# Shaping an antibody against a cupin

An aspartate sits in a loop of our target, a cupin, with histidine and leucine following it in the chain. What should an antibody offer such a surface? Our binder is an Fv, the paired variable domains of a heavy chain (HC) and a light chain (LC). Every structure and outcome here is computed, and none is measured.

Target: MHGTIDVSQAAAEELEKARTSPHGRSARALLHDGHLRHTLLAILDGEVLGDHLKPPAATLHVLSGTFVVRSDGPDLRLDAGQLAVLPGPRHDVTADGDSTGILTTLAD

Starting binder: VH: QITLKESGPTLVKPTQTLTLTCTFSGFSLSIFGVGVSWIRQPPGKALEWLALIDGYGAKANNPSLKSRLTVTKDTSKNQVVLTMTNMDPVDTATYYCARFDQFTAFDYWGQGTLVTVSS VL: DIQMTQSPSSLSTSVGDRVTITCRASQGIHKFLAWYQQKPGKAPKLLIYEASSLQSGVASRFSGSGSGTDFTFTISSLQPEDVATYFCQQHLRLPFTFGQGTKLEIK

Numbering runs sequentially along each chain. Binder residues carry HC or LC, and unlabelled residues are the target's.

Initially, LC Leu92 and LC Leu94 use their backbones to hydrogen-bond with that aspartate, Asp51, while HC Phe32 rests on a largely nonpolar patch. Each round alters the parent, the best design so far.

## Round 1

How do LC p.Phe32Tyr, p.Arg93Asn and p.Leu94Pro affect the bound state? They are predicted to destabilise it.

In the parent, LC Phe32 touches Val48 and LC Arg93 forms a salt bridge with Asp92. Asparagine lacks that charge, and proline cannot donate a backbone hydrogen bond to Asp51. Either loss could matter, but the variant cannot be placed reliably. We keep the parent.

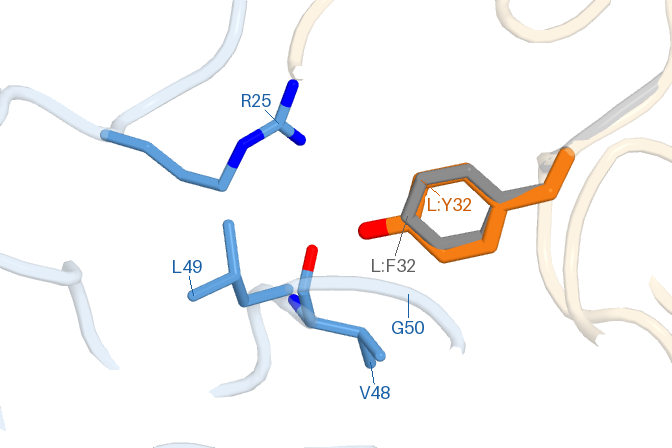
LC p.Phe32Tyr overlaid on the parent's pose near Val48 and Leu49, with the old side chain gray, the new orange and target residues blue. The close-ups each come from a single predicted structure, whose polar contacts are dashed; a bond that most other predictions lack is treated as absent in the text.

## Round 2

Do HC p.Lys59Phe and LC p.His30Ile make the binder stick better? No, predicted binding worsens, so neither stays.

HC Lys59 only grazes Leu53, and LC His30 lies against Val48. Nonpolar replacements might seem suited to such neighbours, but no dependable pose emerges to explain the setback.

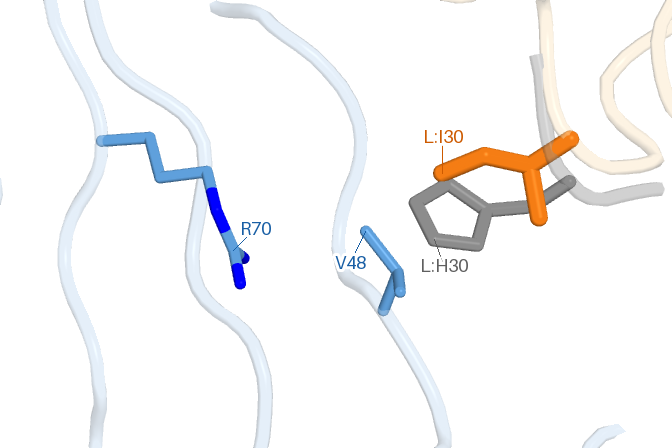
LC p.His30Ile beside target Val48 and Arg70.

## Round 3

Is complex formation favoured by HC p.Phe32Thr, HC p.Gly55Gln and LC p.Phe32Met? It is computed to be disfavoured.

HC Phe32 covers Ala27, Thr39, Leu41, Leu49, His52 and Leu103, a patch probably too broad for threonine. Yet the glycine near Ala107 and the ring on Val48 change too, and the new arrangement is uncertain. The starting design remains our parent.

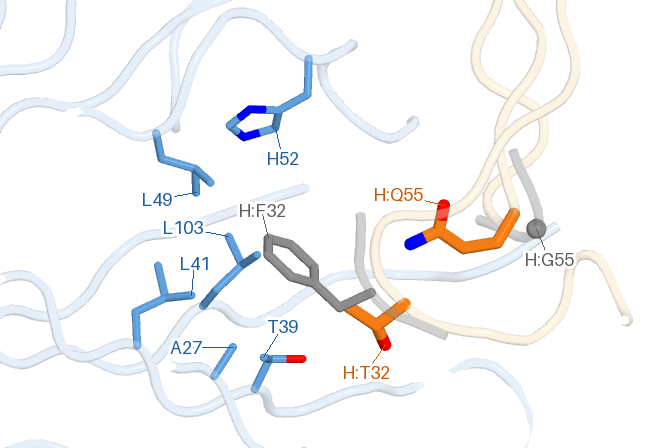
HC p.Phe32Thr and p.Gly55Gln, with target Ala27, Thr39, Leu41 and Leu103.

## Round 4

What do LC p.Glu50Tyr, p.Ser53Thr and p.Leu94Phe do to the bound state? They stabilise it in the model, and all three carry forward.

LC Tyr50 gives up glutamate's salt bridge with Arg25, but lies against His23 and Arg25 and hydrogen-bonds to Glu47 and the His23 backbone. LC Thr53 reaches Pro22. LC Phe94 keeps the backbone bond and Leu53 contact while adding packing against Asp51. Broader coverage plausibly outweighs the lost charge pair, though we cannot apportion credit.

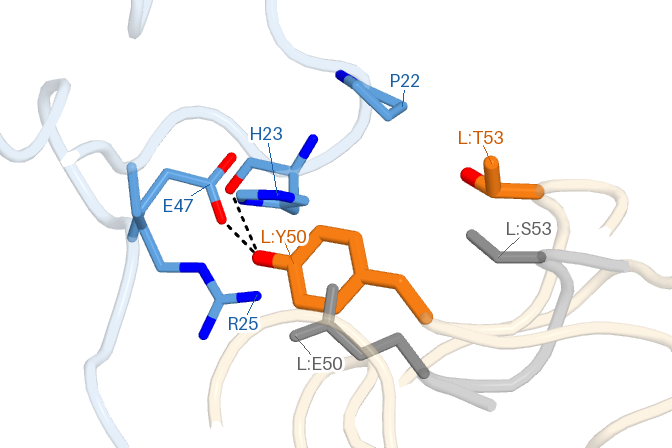
LC p.Glu50Tyr and p.Ser53Thr among target Pro22, His23, Arg25 and Glu47.

## Round 5

Would you expect a tighter hold from HC p.Phe32Trp, LC p.Phe32Leu and LC p.Tyr50Glu? Predicted binding stays roughly where it was, and the parent stands.

Tryptophan occupies the nonpolar patch and adds Leu49, while LC Leu32 retains only Val48. LC Glu50 recovers the Arg25 salt bridge but approaches the like charge of Glu47. Gains and losses may cancel.

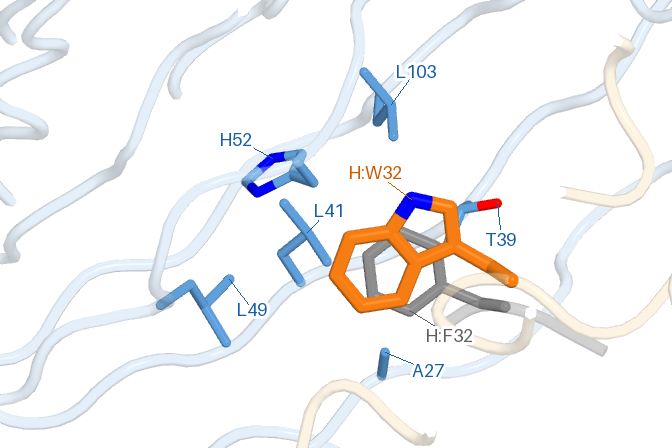
HC p.Phe32Trp with target Ala27, Leu41, Leu49 and Leu103.

## Round 6

Do HC p.Lys59Met and LC p.Arg93Asn favour or disfavour the complex? They strongly disfavour it in the prediction, and both are dropped.

The parent's LC Arg93 pairs with both Asp51 and Asp92, whereas HC Lys59 hardly reaches Leu53. Losing the arginine's charge is the likelier cause, although the variant has no trustworthy pose to inspect.

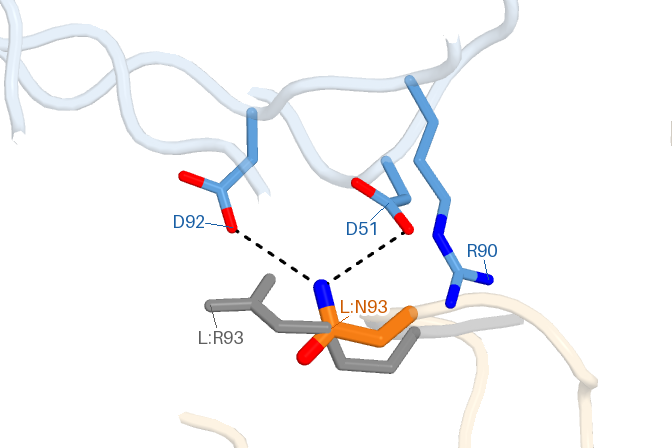
LC p.Arg93Asn near target Asp51, Arg90 and Asp92.

## Round 7

How does the bound state respond to HC p.Tyr56Thr, HC p.Phe103Tyr and LC p.Phe94Pro? It is modelled as less stable, so the parent stays.

HC Thr56 gains a backbone bond with Asp108 but loses Arg37 and Pro55. HC Tyr103 keeps only His23, leaving Arg25, Ser26, Ala27 and Leu49. LC Pro94 touches His52 and forfeits the Asp51 bond. With losses at every site, the cost may be shared.

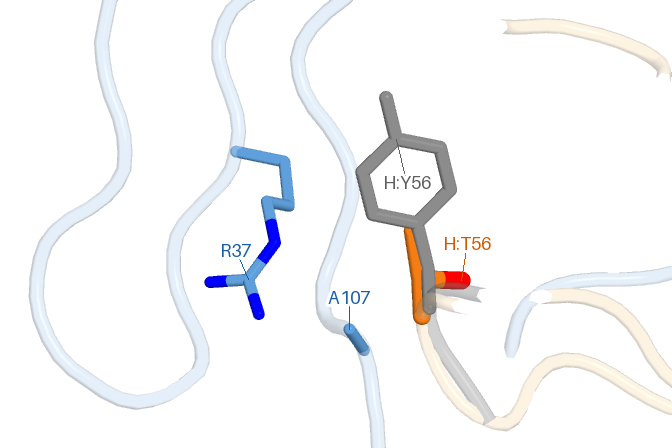
HC p.Tyr56Thr near target Arg37 and Ala107, with the parent overlaid on the new pose.

## Round 8

Does the binder stick better with HC p.Ala58Ser and p.Lys59Val? Yes, predicted binding improves, giving us a new parent.

Locally, little changes: HC Ser58 still rests on Leu53, and HC Val59 only brushes it. However, HC Tyr56 gains contact with Pro56 and a hydrogen bond to Thr105, and the HC Ser30 backbone bonds to Arg37. The pair may act indirectly, by adjusting how the loops sit.

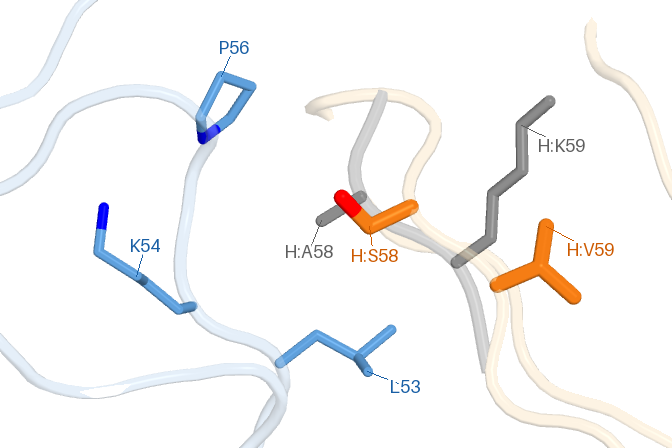
HC p.Ala58Ser and p.Lys59Val beside target Leu53, Lys54 and Pro56.

## Round 9

Is association favoured by LC p.His30Phe, p.Arg93Tyr and p.Phe94Tyr? It is predicted to be heavily disfavoured, and we retain the parent.

Tyrosine cannot reproduce the arginine's salt bridges with Asp51 and Asp92. The other replacements may disturb packing at Val48 and around His52, but without a credible pose these remain inferences.

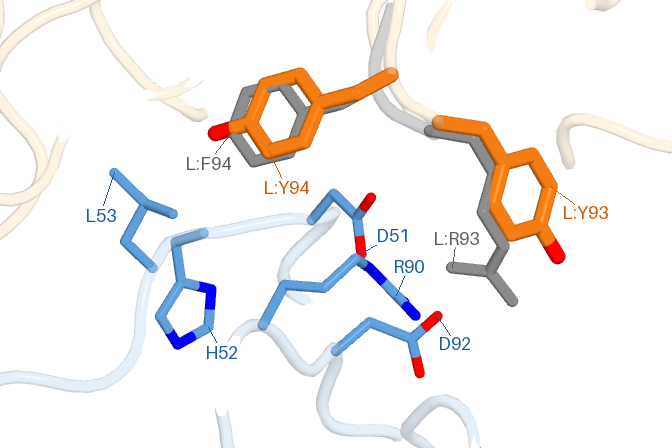
LC p.Phe94Tyr and p.Arg93Tyr overlaid on the parent's pose near target Asp51, His52 and Asp92.

## Round 10

How would you characterise the effect of HC p.Asp54Asn and p.Phe103Leu? The computed bound state is greatly destabilised, and the pair is set aside.

HC Asn54, like the aspartate, scarcely meets Leu53. HC Leu103 holds His23 but loses Arg25, Ser26, Ala27 and Leu49, just as tyrosine does in round 7. This suggests that phenylalanine's particular shape suits the surface.

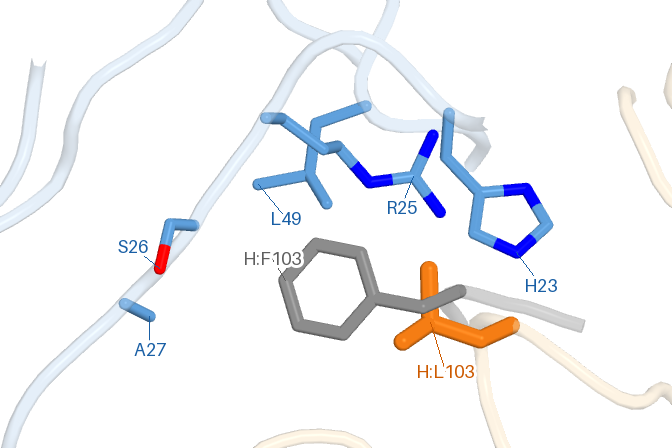
HC p.Phe103Leu with target His23, Arg25, Ala27 and Leu49.

## Round 11

Will HC p.Phe32Leu and LC p.Arg93Glu strengthen binding? No, it is expected to become much weaker, so neither is kept.

No reliable pose results. Glutamate would bring negative charge to Asp51 and Asp92, plausibly turning attraction into repulsion, while leucine offers the nonpolar patch less surface than phenylalanine.

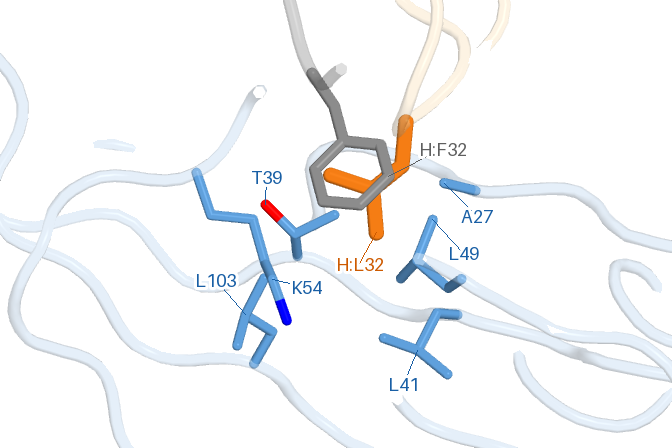
HC p.Phe32Leu with target Ala27, Thr39, Leu41 and Leu103.

## Round 12

Does the complex form more readily with LC p.Arg93Lys and p.Phe94Ala? Far less readily, the prediction says, and the parent remains.

Lysine keeps the charge but lacks arginine's broad, forked tip, which may help span both aspartates. Alanine removes the ring lying on Asp51, His52 and Leu53. The variant's placement is unresolved, and we cannot separate these effects.

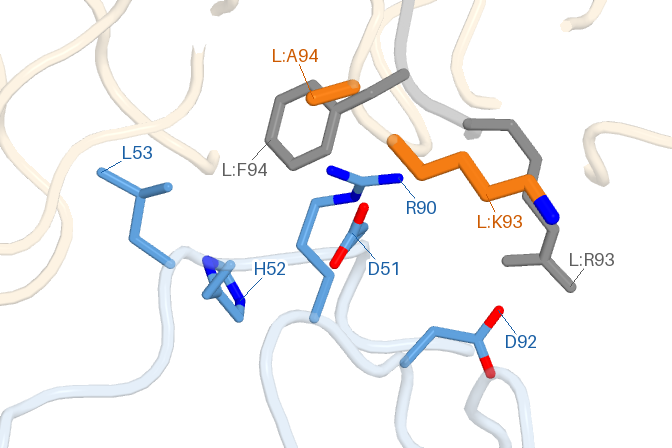
LC p.Phe94Ala and p.Arg93Lys near target Asp51, Leu53 and Asp92.

## Round 13

What happens to the bound state with HC p.Asp54Asn, LC p.Phe32Leu and LC p.Tyr50Phe? It is predicted to be stabilised, and this becomes the parent.

LC Phe50 loses the Glu47 hydrogen bond but reaches Pro22 alongside His23 and Arg25. LC Leu32 keeps only Val48. HC Asn54 stays peripheral, while HC Ser58 gains a bond to the Lys54 backbone. That bond also appears in round 10, hinting that asparagine encourages it and that HC Leu103 is the liability there. Still, no replacement is tested alone.

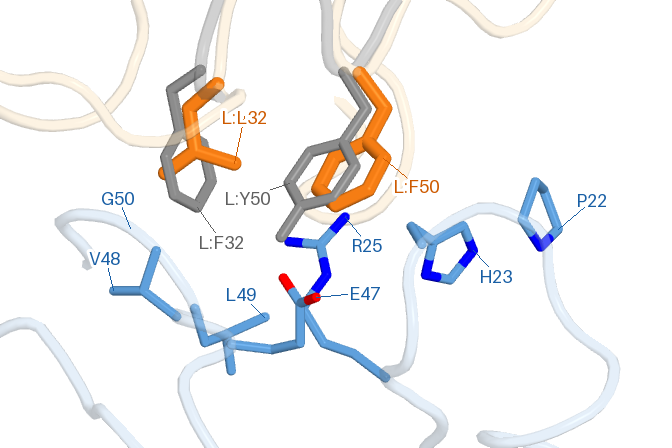
LC p.Tyr50Phe and p.Phe32Leu with target Pro22, His23, Arg25 and Val48.

## Round 14

Do HC p.Val36Ile and LC p.Phe50Glu improve the grip? No, modelled binding weakens, and we discard both.

Glutamate forms a salt bridge with Arg25, but loses Pro22 and sits near Glu47. Repulsion and reduced packing may offset the attraction, a cost that other changes could mask in round 5. HC position 36 makes no lasting target contact either way, though an indirect effect is possible.

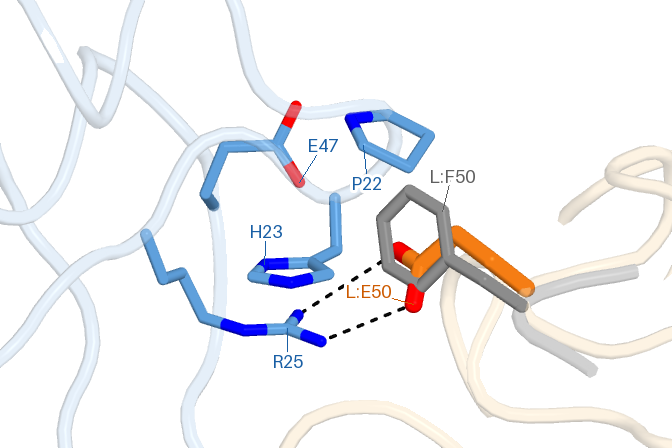
LC p.Phe50Glu among target Pro22, His23, Arg25 and Glu47.

## Round 15

Is complex formation helped or hindered by HC p.Ser58Ala, HC p.Val59Lys and LC p.Phe94Leu? Hindered, according to the model, so the parent holds.

All three restore starting residues. Alanine lacks the hydroxyl that bonds to Lys54, and LC Leu94 keeps its Asp51 bond but loses His52 and Leu53. HC Lys59 remains marginal, yet HC Tyr56 loses packing against Pro56 and Thr105, consistent with the indirect effect proposed in round 8.

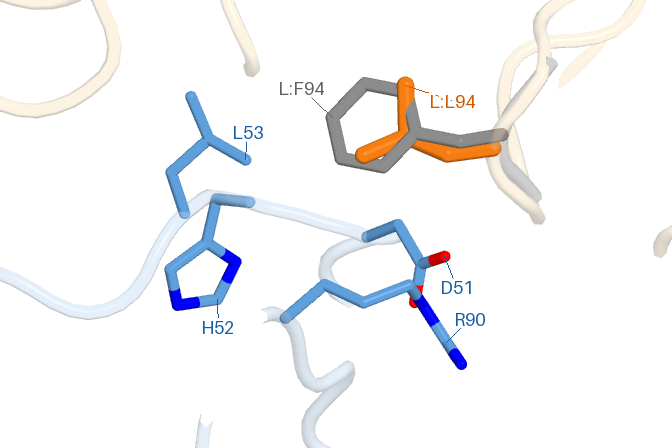
LC p.Phe94Leu beside target Asp51, His52, Leu53 and Arg90.

## Round 16

How stable is the complex after HC p.Asn54Trp, LC p.His30Ile and LC p.Arg93Lys? Much less stable, by prediction, and none carries forward.

Once again, replacing the arginine that bridges Asp51 and Asp92 accompanies an undetermined pose. Charge alone may be insufficient, although bulky tryptophan near Leu53 or isoleucine at Val48 could also be responsible.

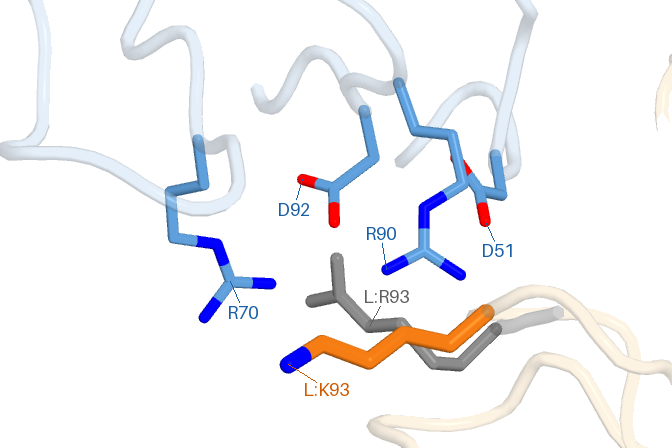
LC p.Arg93Lys near target Asp51, Arg90 and Asp92.

## Round 17

Would HC p.Val59Phe, LC p.Thr53Lys and LC p.His91Ser make the binder stick better? No, predicted binding is far worse, and the parent is retained.

HC Phe59 still skims Leu53, LC Lys53 still meets Pro22, and LC Ser91 stays at the fringe of Gly50 and Asp51. These contacts do not explain so large a decline.

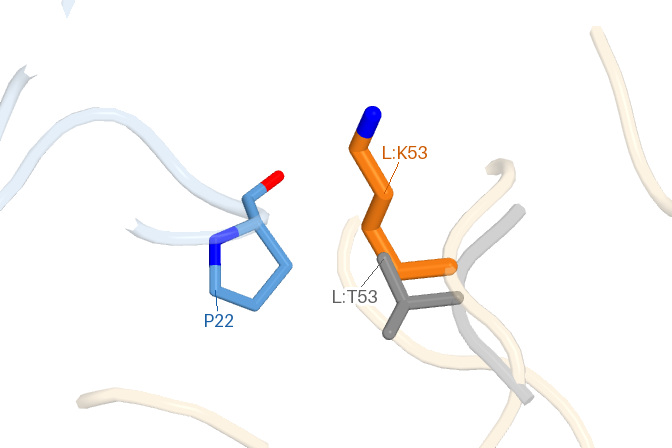
LC p.Thr53Lys beside target Pro22.

## What does this target want?

The best design comes from round 13 and is predicted to bind far better than the start, with a confidently modelled interface. It carries HC p.Asp54Asn, p.Ala58Ser and p.Lys59Val, plus LC p.Phe32Leu, p.Glu50Phe, p.Ser53Thr and p.Leu94Phe.

Final binder: VH: QITLKESGPTLVKPTQTLTLTCTFSGFSLSIFGVGVSWIRQPPGKALEWLALINGYGSVANNPSLKSRLTVTKDTSKNQVVLTMTNMDPVDTATYYCARFDQFTAFDYWGQGTLVTVSS VL: DIQMTQSPSSLSTSVGDRVTITCRASQGIHKLLAWYQQKPGKAPKLLIYFASTLQSGVASRFSGSGSGTDFTFTISSLQPEDVATYFCQQHLRFPFTFGQGTKLEIK

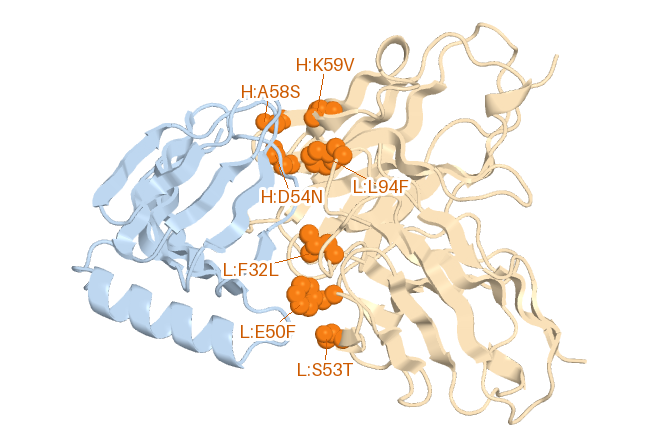
The final complex, with the target pale blue, the binder pale orange and side chains that differ from the start as orange spheres.

Because replacements always come in groups, the preferences are inferences. Around Asp51, the predictions favour backbone hydrogen bonds from LC Leu92 and LC Phe94, with LC Arg93 bridging Asp51 and Asp92.

They also favour aromatic coverage: HC Phe32 on the Ala27 and Leu103 patch, where tryptophan seems tolerated; HC Phe103 across Arg25 to Ala27; HC Tyr56 by Pro55 and Thr105; LC Phe50 by Pro22 and His23; and LC Phe94 over His52 and Leu53. Smaller residues support these, with HC Ser58 bonding to the Lys54 backbone, HC Val59 beside it and LC Thr53 on Pro22.

Designs fare worse in the predictions when they replace LC Arg93 or HC Phe103, or shrink the rings at HC 32, HC 56 or LC 94. Glutamate at LC 50 shows no advantage despite its salt bridge, so weigh any charge against all its neighbours.